# Mutating a nanobody against YosR

The target is YosR, an SPbeta prophage-derived thioredoxin-like protein from Bacillus subtilis.

Target sequence: MRLIKLEQPNCNPCKMVSNYLEQVNIQFETVDVTQEPEVAARFGVMGVPVTILLSDQGEEVNRSVGFKPNELDELLKELR

Starting nanobody, numbered sequentially along the chain: QWQLVESGGGLVQAGGSLRLSCTASGFTISDYNLGWYRQTAGNEREWVALITSRGYTGYADSVKGRFTISRDNAKNTVYLQMNSLKPEDTAVYYCTASLGFVFDPEDFYWGQGTPVTVSS

Folding the sequences together gives this model.
């Protein structure tokens, strides 16, 4: 499983999610939806940040919208 | 002022089709991402379909292959073609517009909703 974070430039909540994941030493990929809007469309994302837990096949397992540390912690438990 | 107005809802038999329209006034949709959501009583709005300003589309798994979102910027209108309708598709359908990828859905433009009832 892997984490991706959909984000855009000049987004304070996006930075808060990244800072949190870095503090707990979790690897994640980022997608700038202003450069790759097709990814936002694929996952039904009209507002960022959205952190998505993906299966090895690239299917969504779960997500967290905005900056919510408790929700992010639940995603991290499932990474295992 | 600005407004989004949905139309095309109604009562239809299971297996039937409807086309929803949503026309914007007071702004032009060409630079906006547009979406359709639906809501049943007592539940939060559920995402159905999205079309970006650049024309990329996405669909909820429950409607893939049955629903098609499209936009006509010249008519300032977004459409949702709904085929092979099921009773589970019964809801109030809302269109929405967003300039860029706004963080809070309460900052989106929202329509008033158009009810769709699918009977067996």
């Amino acid at each position: 499983m892997r984490l991706i974070k959909l984000e855009q430039p000049n987004c304070n909540p996006c930075k808060m999610v990244s800072n949190y994941l870095e503090q707990v030493n979790i690897q994640f990929e980022t997608v700038d939806v202003t450069q790759e809007p097709e990814v936002a469309a694929r996952f039904g994302v009209m507002g960022v940040p959205v952190t998505i837990l993906l299966s090895d096949q690239g299917e969504e397992v779960n997500r967290s919208v905005g900056f919510k540390p408790n929700e992010l912690d639940e995603l991290l438990k499932e990474l295992r | 002022q600005w407004q989004l107005v949905e139309s095309g809802g109604g009562l239809v038999q299971a297996g039937g089709s409807l086309r929803l329209s949503c026309t914007a006034s007071g702004f032009t949709i060409s630079d906006y991402n547009l979406g359709w959501y639906r809501q049943t009583a007592g539940n939060e709005r559920e995402w159905v379909a999205l079309i970006t300003s650049r024309g990329y589309t996405g669909y909820a798994d429950s409607v893939k292959g049955r629903f098609t979102i499209s936009r006509d910027n010249a008519k300032n209108t977004v459409y949702l073609q709904m085929n092979s309708l099921k009773p589970e598709d019964t809801a109030v359908y809302y269109c929405t517009a967003s300039l860029g990828f706004v963080f809070d859905p309460e900052d989106f433009y929202w329509g008033q909703g158009t009810p769709v009832t699918v009977s067996s």

All structures and changes in binding here come from computation, not from measurement.

## F101W

Binder Phe101, in CDR3, rests against target Val33, Ala40 and Met46, and its backbone hydrogen-bonds to Gln8. What does tryptophan do here?

Result: The modelled interface improves slightly, and this variant becomes the template for further mutations. Trp101 adds contacts with target Thr34, Pro37, Gly47 and Val48, and hydrogen-bonds to the Val45 and Val48 backbones. The larger indole probably fills more space while supplying an NH donor that phenylalanine's ring lacks.

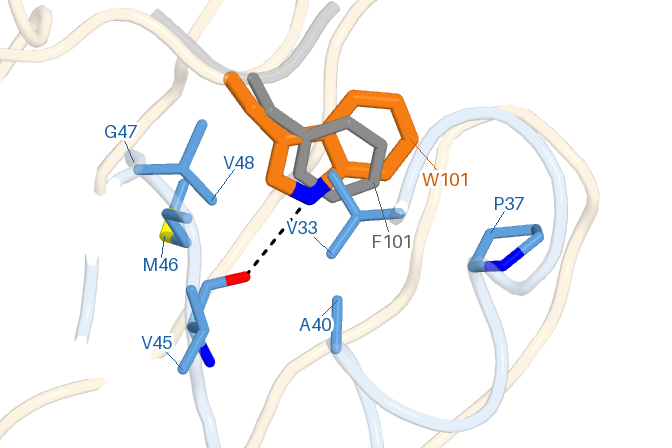
F101W beside target Val33, Pro37, Val45 and Met46, with the old side chain gray, the new one orange and target residues blue. These views use one predicted model apiece and draw its polar contacts as dashes; the text counts only contacts that most of the models share.

## L34M + F103H

Binder Leu34, in CDR1, only grazes target Met46, while CDR3's Phe103 lies against target Pro13, Pro49 and Gly66. How do methionine and histidine compare?

Result: This is a better predicted binder and the new template. Met34 remains peripheral, and His103 touches only target Pro13. A smaller, polar ring may suit this spot, but the pairing cannot show which mutation is responsible.

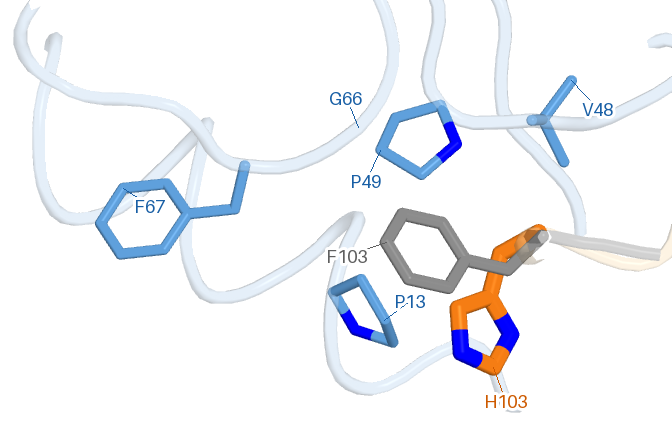
F103H near target Pro13, Pro49 and Gly66.

## R54L + A97M

Binder Arg54, in CDR2, leans on target Pro37, and CDR3's Ala97 scarcely reaches target Met46. What follows when they become leucine and methionine?

Result: The pair is computed to be strongly unfavorable, so the template stays. No reliable binding arrangement emerges, leaving no contacts to explain the loss or separate the two mutations.

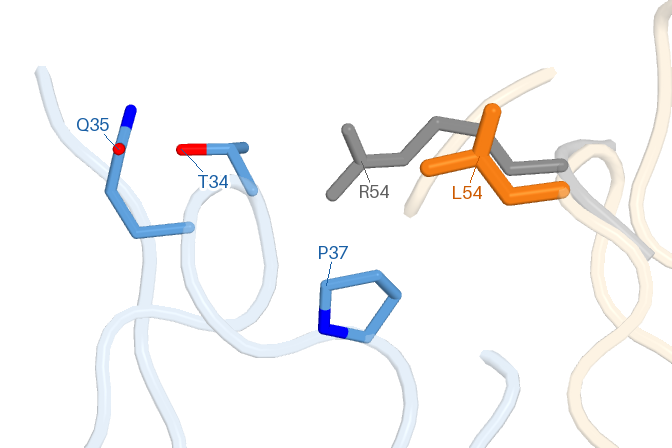
R54L near target Thr34, Gln35 and Pro37.

## D104N

Binder Asp104, in CDR3, has no consistent contact with the target. Does neutralizing it to asparagine matter?

Result: Predicted binding is essentially unchanged, and Asp104 is kept. Asn104 also finds no steady partner, suggesting that this charge matters little to the interface.

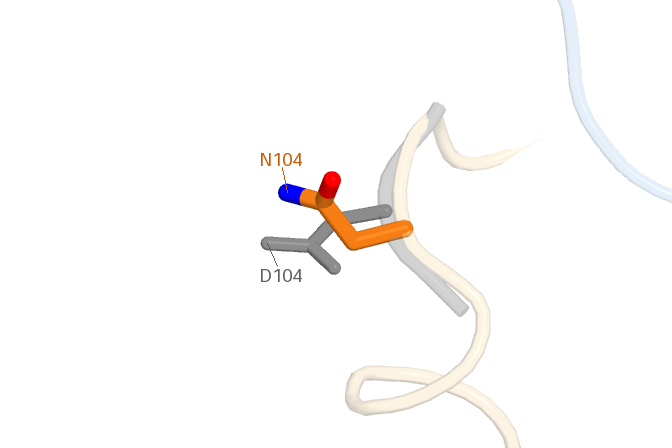
D104N, with no target residue near enough to draw.

## W101F

Binder Trp101 touches target Val33, Thr34, Pro37, Ala40 and the loop from Val45 to Val48. What happens if phenylalanine returns, now alongside Met34 and His103?

Result: The modelled interface deteriorates sharply, and Trp101 stays. Phe101 loses target Thr34, Pro37, Val45 and Gly47, including the hydrogen bond to Val45, which points to the indole's reach and donor. The contacts do not explain why this loss so exceeds the earlier gain.

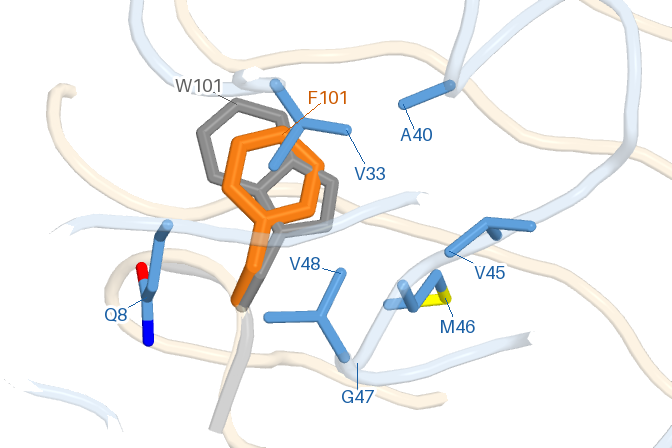
W101F among target Val33, Ala40, Val45 and Met46.

## F108M

Binder Phe108, in CDR3, covers target Met46 and Gly47. How does a flexible methionine fare in place of the ring?

Result: The variant is superior by the score and becomes the template. Met108 touches only target Met46, but binder Val102 gains backbone hydrogen bonds with target Met46 and Val48, while Trp101 gives up its bond to Val48. Binder His103 also bonds to target Gln8. The slimmer side chain may let CDR3 settle more comfortably against the target loop.

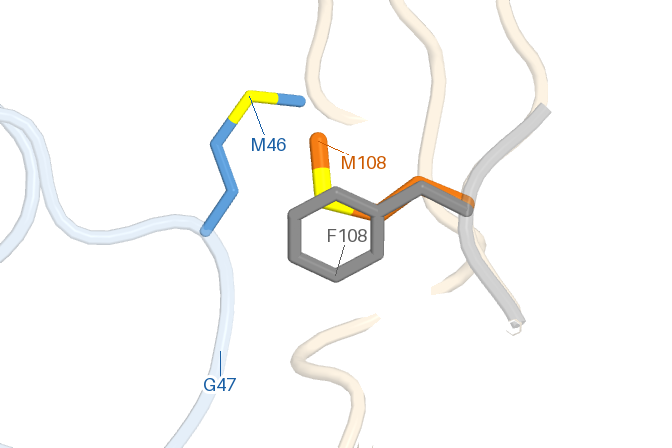
F108M beside target Met46 and Gly47.

## H103F

Binder His103 now hydrogen-bonds to target Gln8 and touches Cys11 and Pro13. What does restoring phenylalanine do?

Result: The mutation is predicted to impair binding greatly and is dropped. Phe103 meets target Pro13, Val48 and Pro49 but makes no bond to Gln8. Binder Trp101 also loses target Thr34 and its bond to Val45, so a larger, nonpolar ring here probably disturbs the tryptophan's fit.

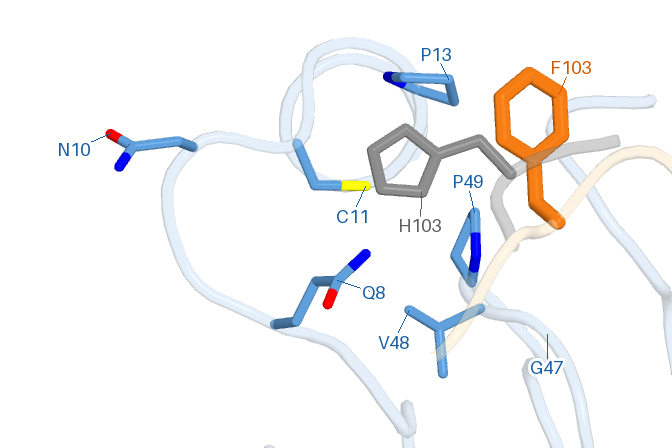
H103F near target Gln8, Cys11, Pro13 and Pro49.

## V102H

Binder Val102, in CDR3, pairs its backbone with those of target Met46 and Val48. What is the effect of histidine?

Result: This is a far poorer predicted binder, and the template is retained. His102 only brushes the target and loses both backbone bonds, while binder Trp101 loses its hydrogen bonds to target Gln8 and Val45. The bulkier side chain seems incompatible with a close approach of the two backbones.

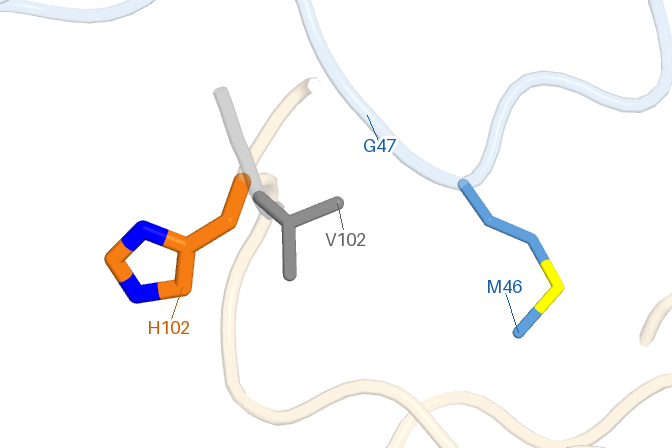
V102H beside target Met46 and Gly47.

## W101L

Binder Trp101 spans the target surface from Val33 and Pro37 to Val48. How does leucine, also hydrophobic, compare?

Result: Leucine is far inferior by the score and is not carried forward. The nanobody cannot be placed on the target with confidence. A plausible reason is that leucine has neither the indole's broad face nor its donor.

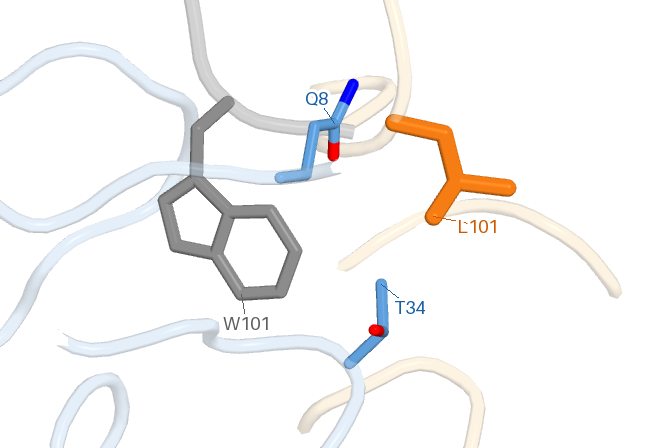
W101L near target Gln8 and Thr34, with the old binder laid onto the new pose.

## R54M + H103W

Binder Arg54 contacts target Pro37, while His103 engages target Gln8, Cys11 and Pro13. What do methionine and tryptophan bring?

Result: Together they are predicted to impair binding severely, and neither is kept. The modelled placement is too uncertain to give contacts. Excess bulk at 103 would agree with H103F, but losing Arg54 could also be responsible.

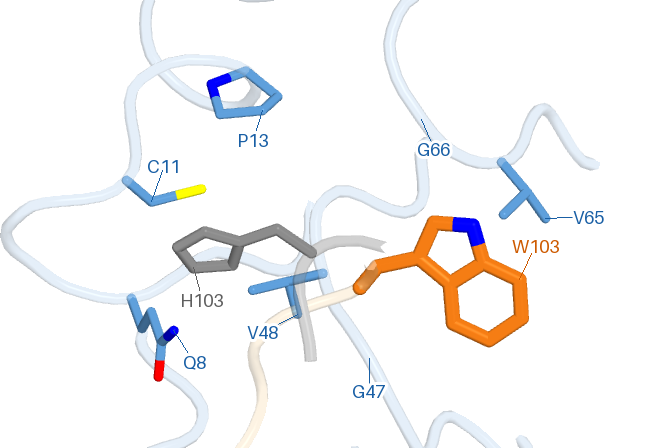
H103W near target Gln8, Cys11, Pro13 and Val48.

## W101F alongside Met108

In this template, binder Trp101 still touches target Thr34 and Pro37 and hydrogen-bonds to the Val45 backbone. How does phenylalanine fare with Met108 present?

Result: The swap is again computed to be highly unfavorable, so Trp101 remains. Phe101 retains target Val33, Ala40, Val45 and Met46, but loses Thr34, Pro37, Gly47, Val48 and the Val45 bond. Tryptophan's size and donor appear to matter in either setting.

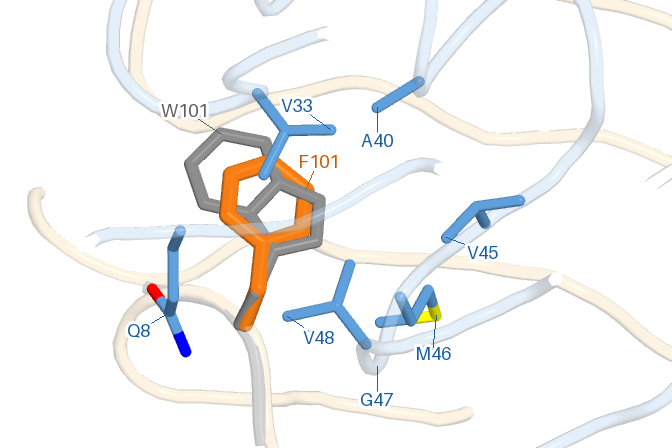
W101F among target Gln8, Val33, Ala40 and Val45.

## G100F

Binder Gly100, in CDR3, makes only glancing contact with target Met46. What happens when it acquires an aromatic side chain?

Result: The modelled interface deteriorates greatly, and glycine stays. Phe100 contacts target Val33, Ala40 and Met46 and pairs with the Val48 backbone, while binder Trp101 loses target Val33 and Thr34. The new ring apparently competes for the tryptophan's site, so its contacts come at a neighbor's expense.

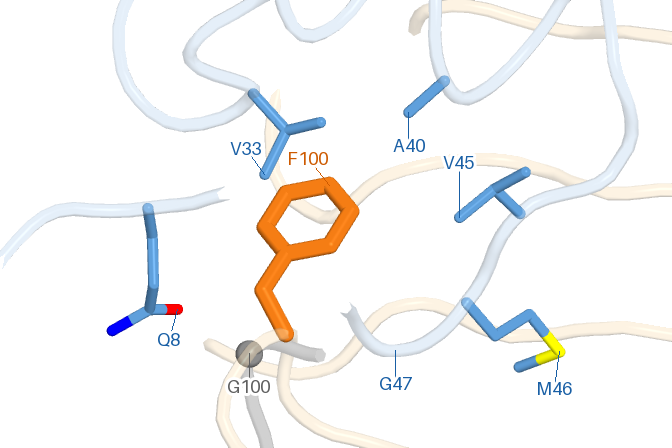
G100F near target Val33, Ala40 and Met46, with the old binder laid onto the new pose.

## V102P

Binder Val102 holds target Met46 and Val48 through backbone hydrogen bonds. What does proline, with its ring-constrained backbone, do here?

Result: The variant is a slightly better predicted binder and becomes the template. Pro102, which has no backbone NH, loses the bond to target Met46 but keeps the one to Val48. Binder Trp101 regains its own Val48 bond, while His103 lets go of target Gln8 and Cys11. Proline may hold CDR3 in a suitable shape, offsetting those losses.

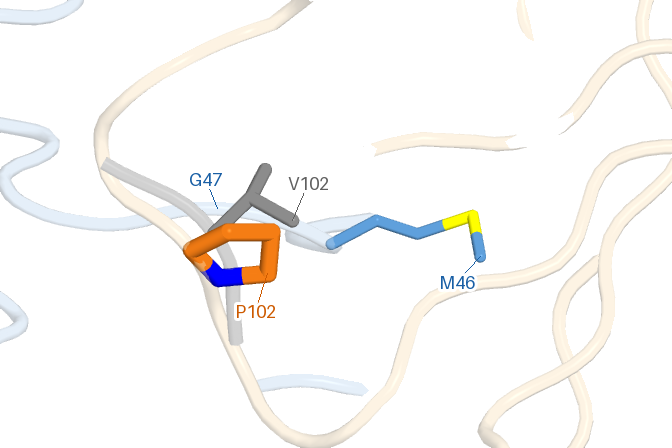
V102P beside target Met46 and Gly47.

## M34T

Binder Met34 lies at the fringe of the interface, just reaching target Met46. Does a smaller, polar threonine make a difference?

Result: The two are about level by the score, and the template keeps Met34. Thr34 is just as peripheral, which probably explains the tolerance. Binder Asp61 comes near the like-charged target Glu59 with no evident net cost.

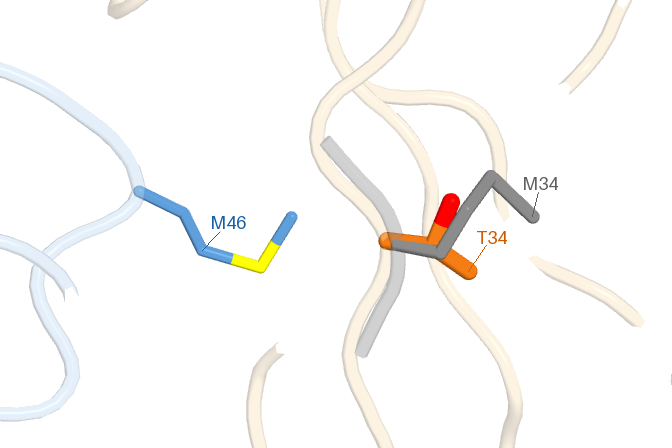
M34T near target Met46.

## F101W + L34M + F103H + F108M + V102P

The best design overall carries these mutations. It is a far better predicted binder than the starting nanobody, and its interface is modelled with confidence.

Final sequence: QWQLVESGGGLVQAGGSLRLSCTASGFTISDYNMGWYRQTAGNEREWVALITSRGYTGYADSVKGRFTISRDNAKNTVYLQMNSLKPEDTAVYYCTASLGWPHDPEDMYWGQGTPVTVSS

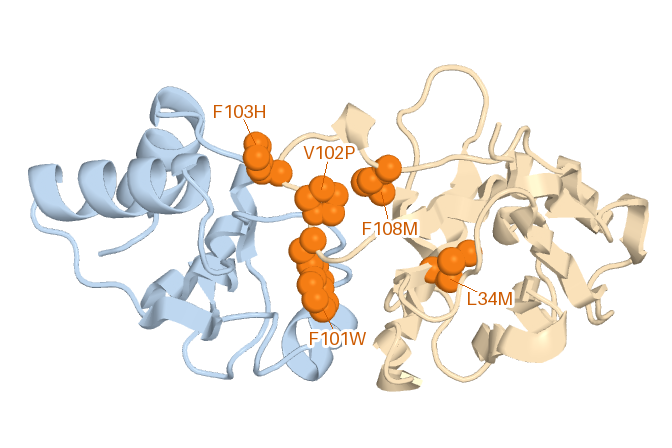
The final complex, with the target pale blue, the binder pale orange and side chains that differ from the start as orange spheres.

## What YosR wants from a binder

Above all, the predictions favor tryptophan at binder position 101, bridging target Val33, Thr34, helical Pro37 and Ala40, and the loop from Val45 to Val48, with a hydrogen bond to the Val45 backbone. Around it they favor glycine at 100, compact proline or valine at 102, and histidine's small polar ring at 103, beside target Pro13.

Target Met46 is the other focus. It meets binder Leu50, Thr96 and position 108, where flexible methionine is preferred to phenylalanine, and its backbone bonds to binder Ser98. The binder's aromatic Trp47 covers target Phe43 and Gly44, while binder Thr52, Arg54 and Tyr56 gather around target Pro37. Keeping Arg54, which also bonds to the target's Thr34 backbone, is prudent, although it is never mutated alone.

Binder positions 34 and 104 tolerate the substitutions tried. The predictions argue against shrinking residue 101 or crowding it with larger rings at 100, 102 or 103.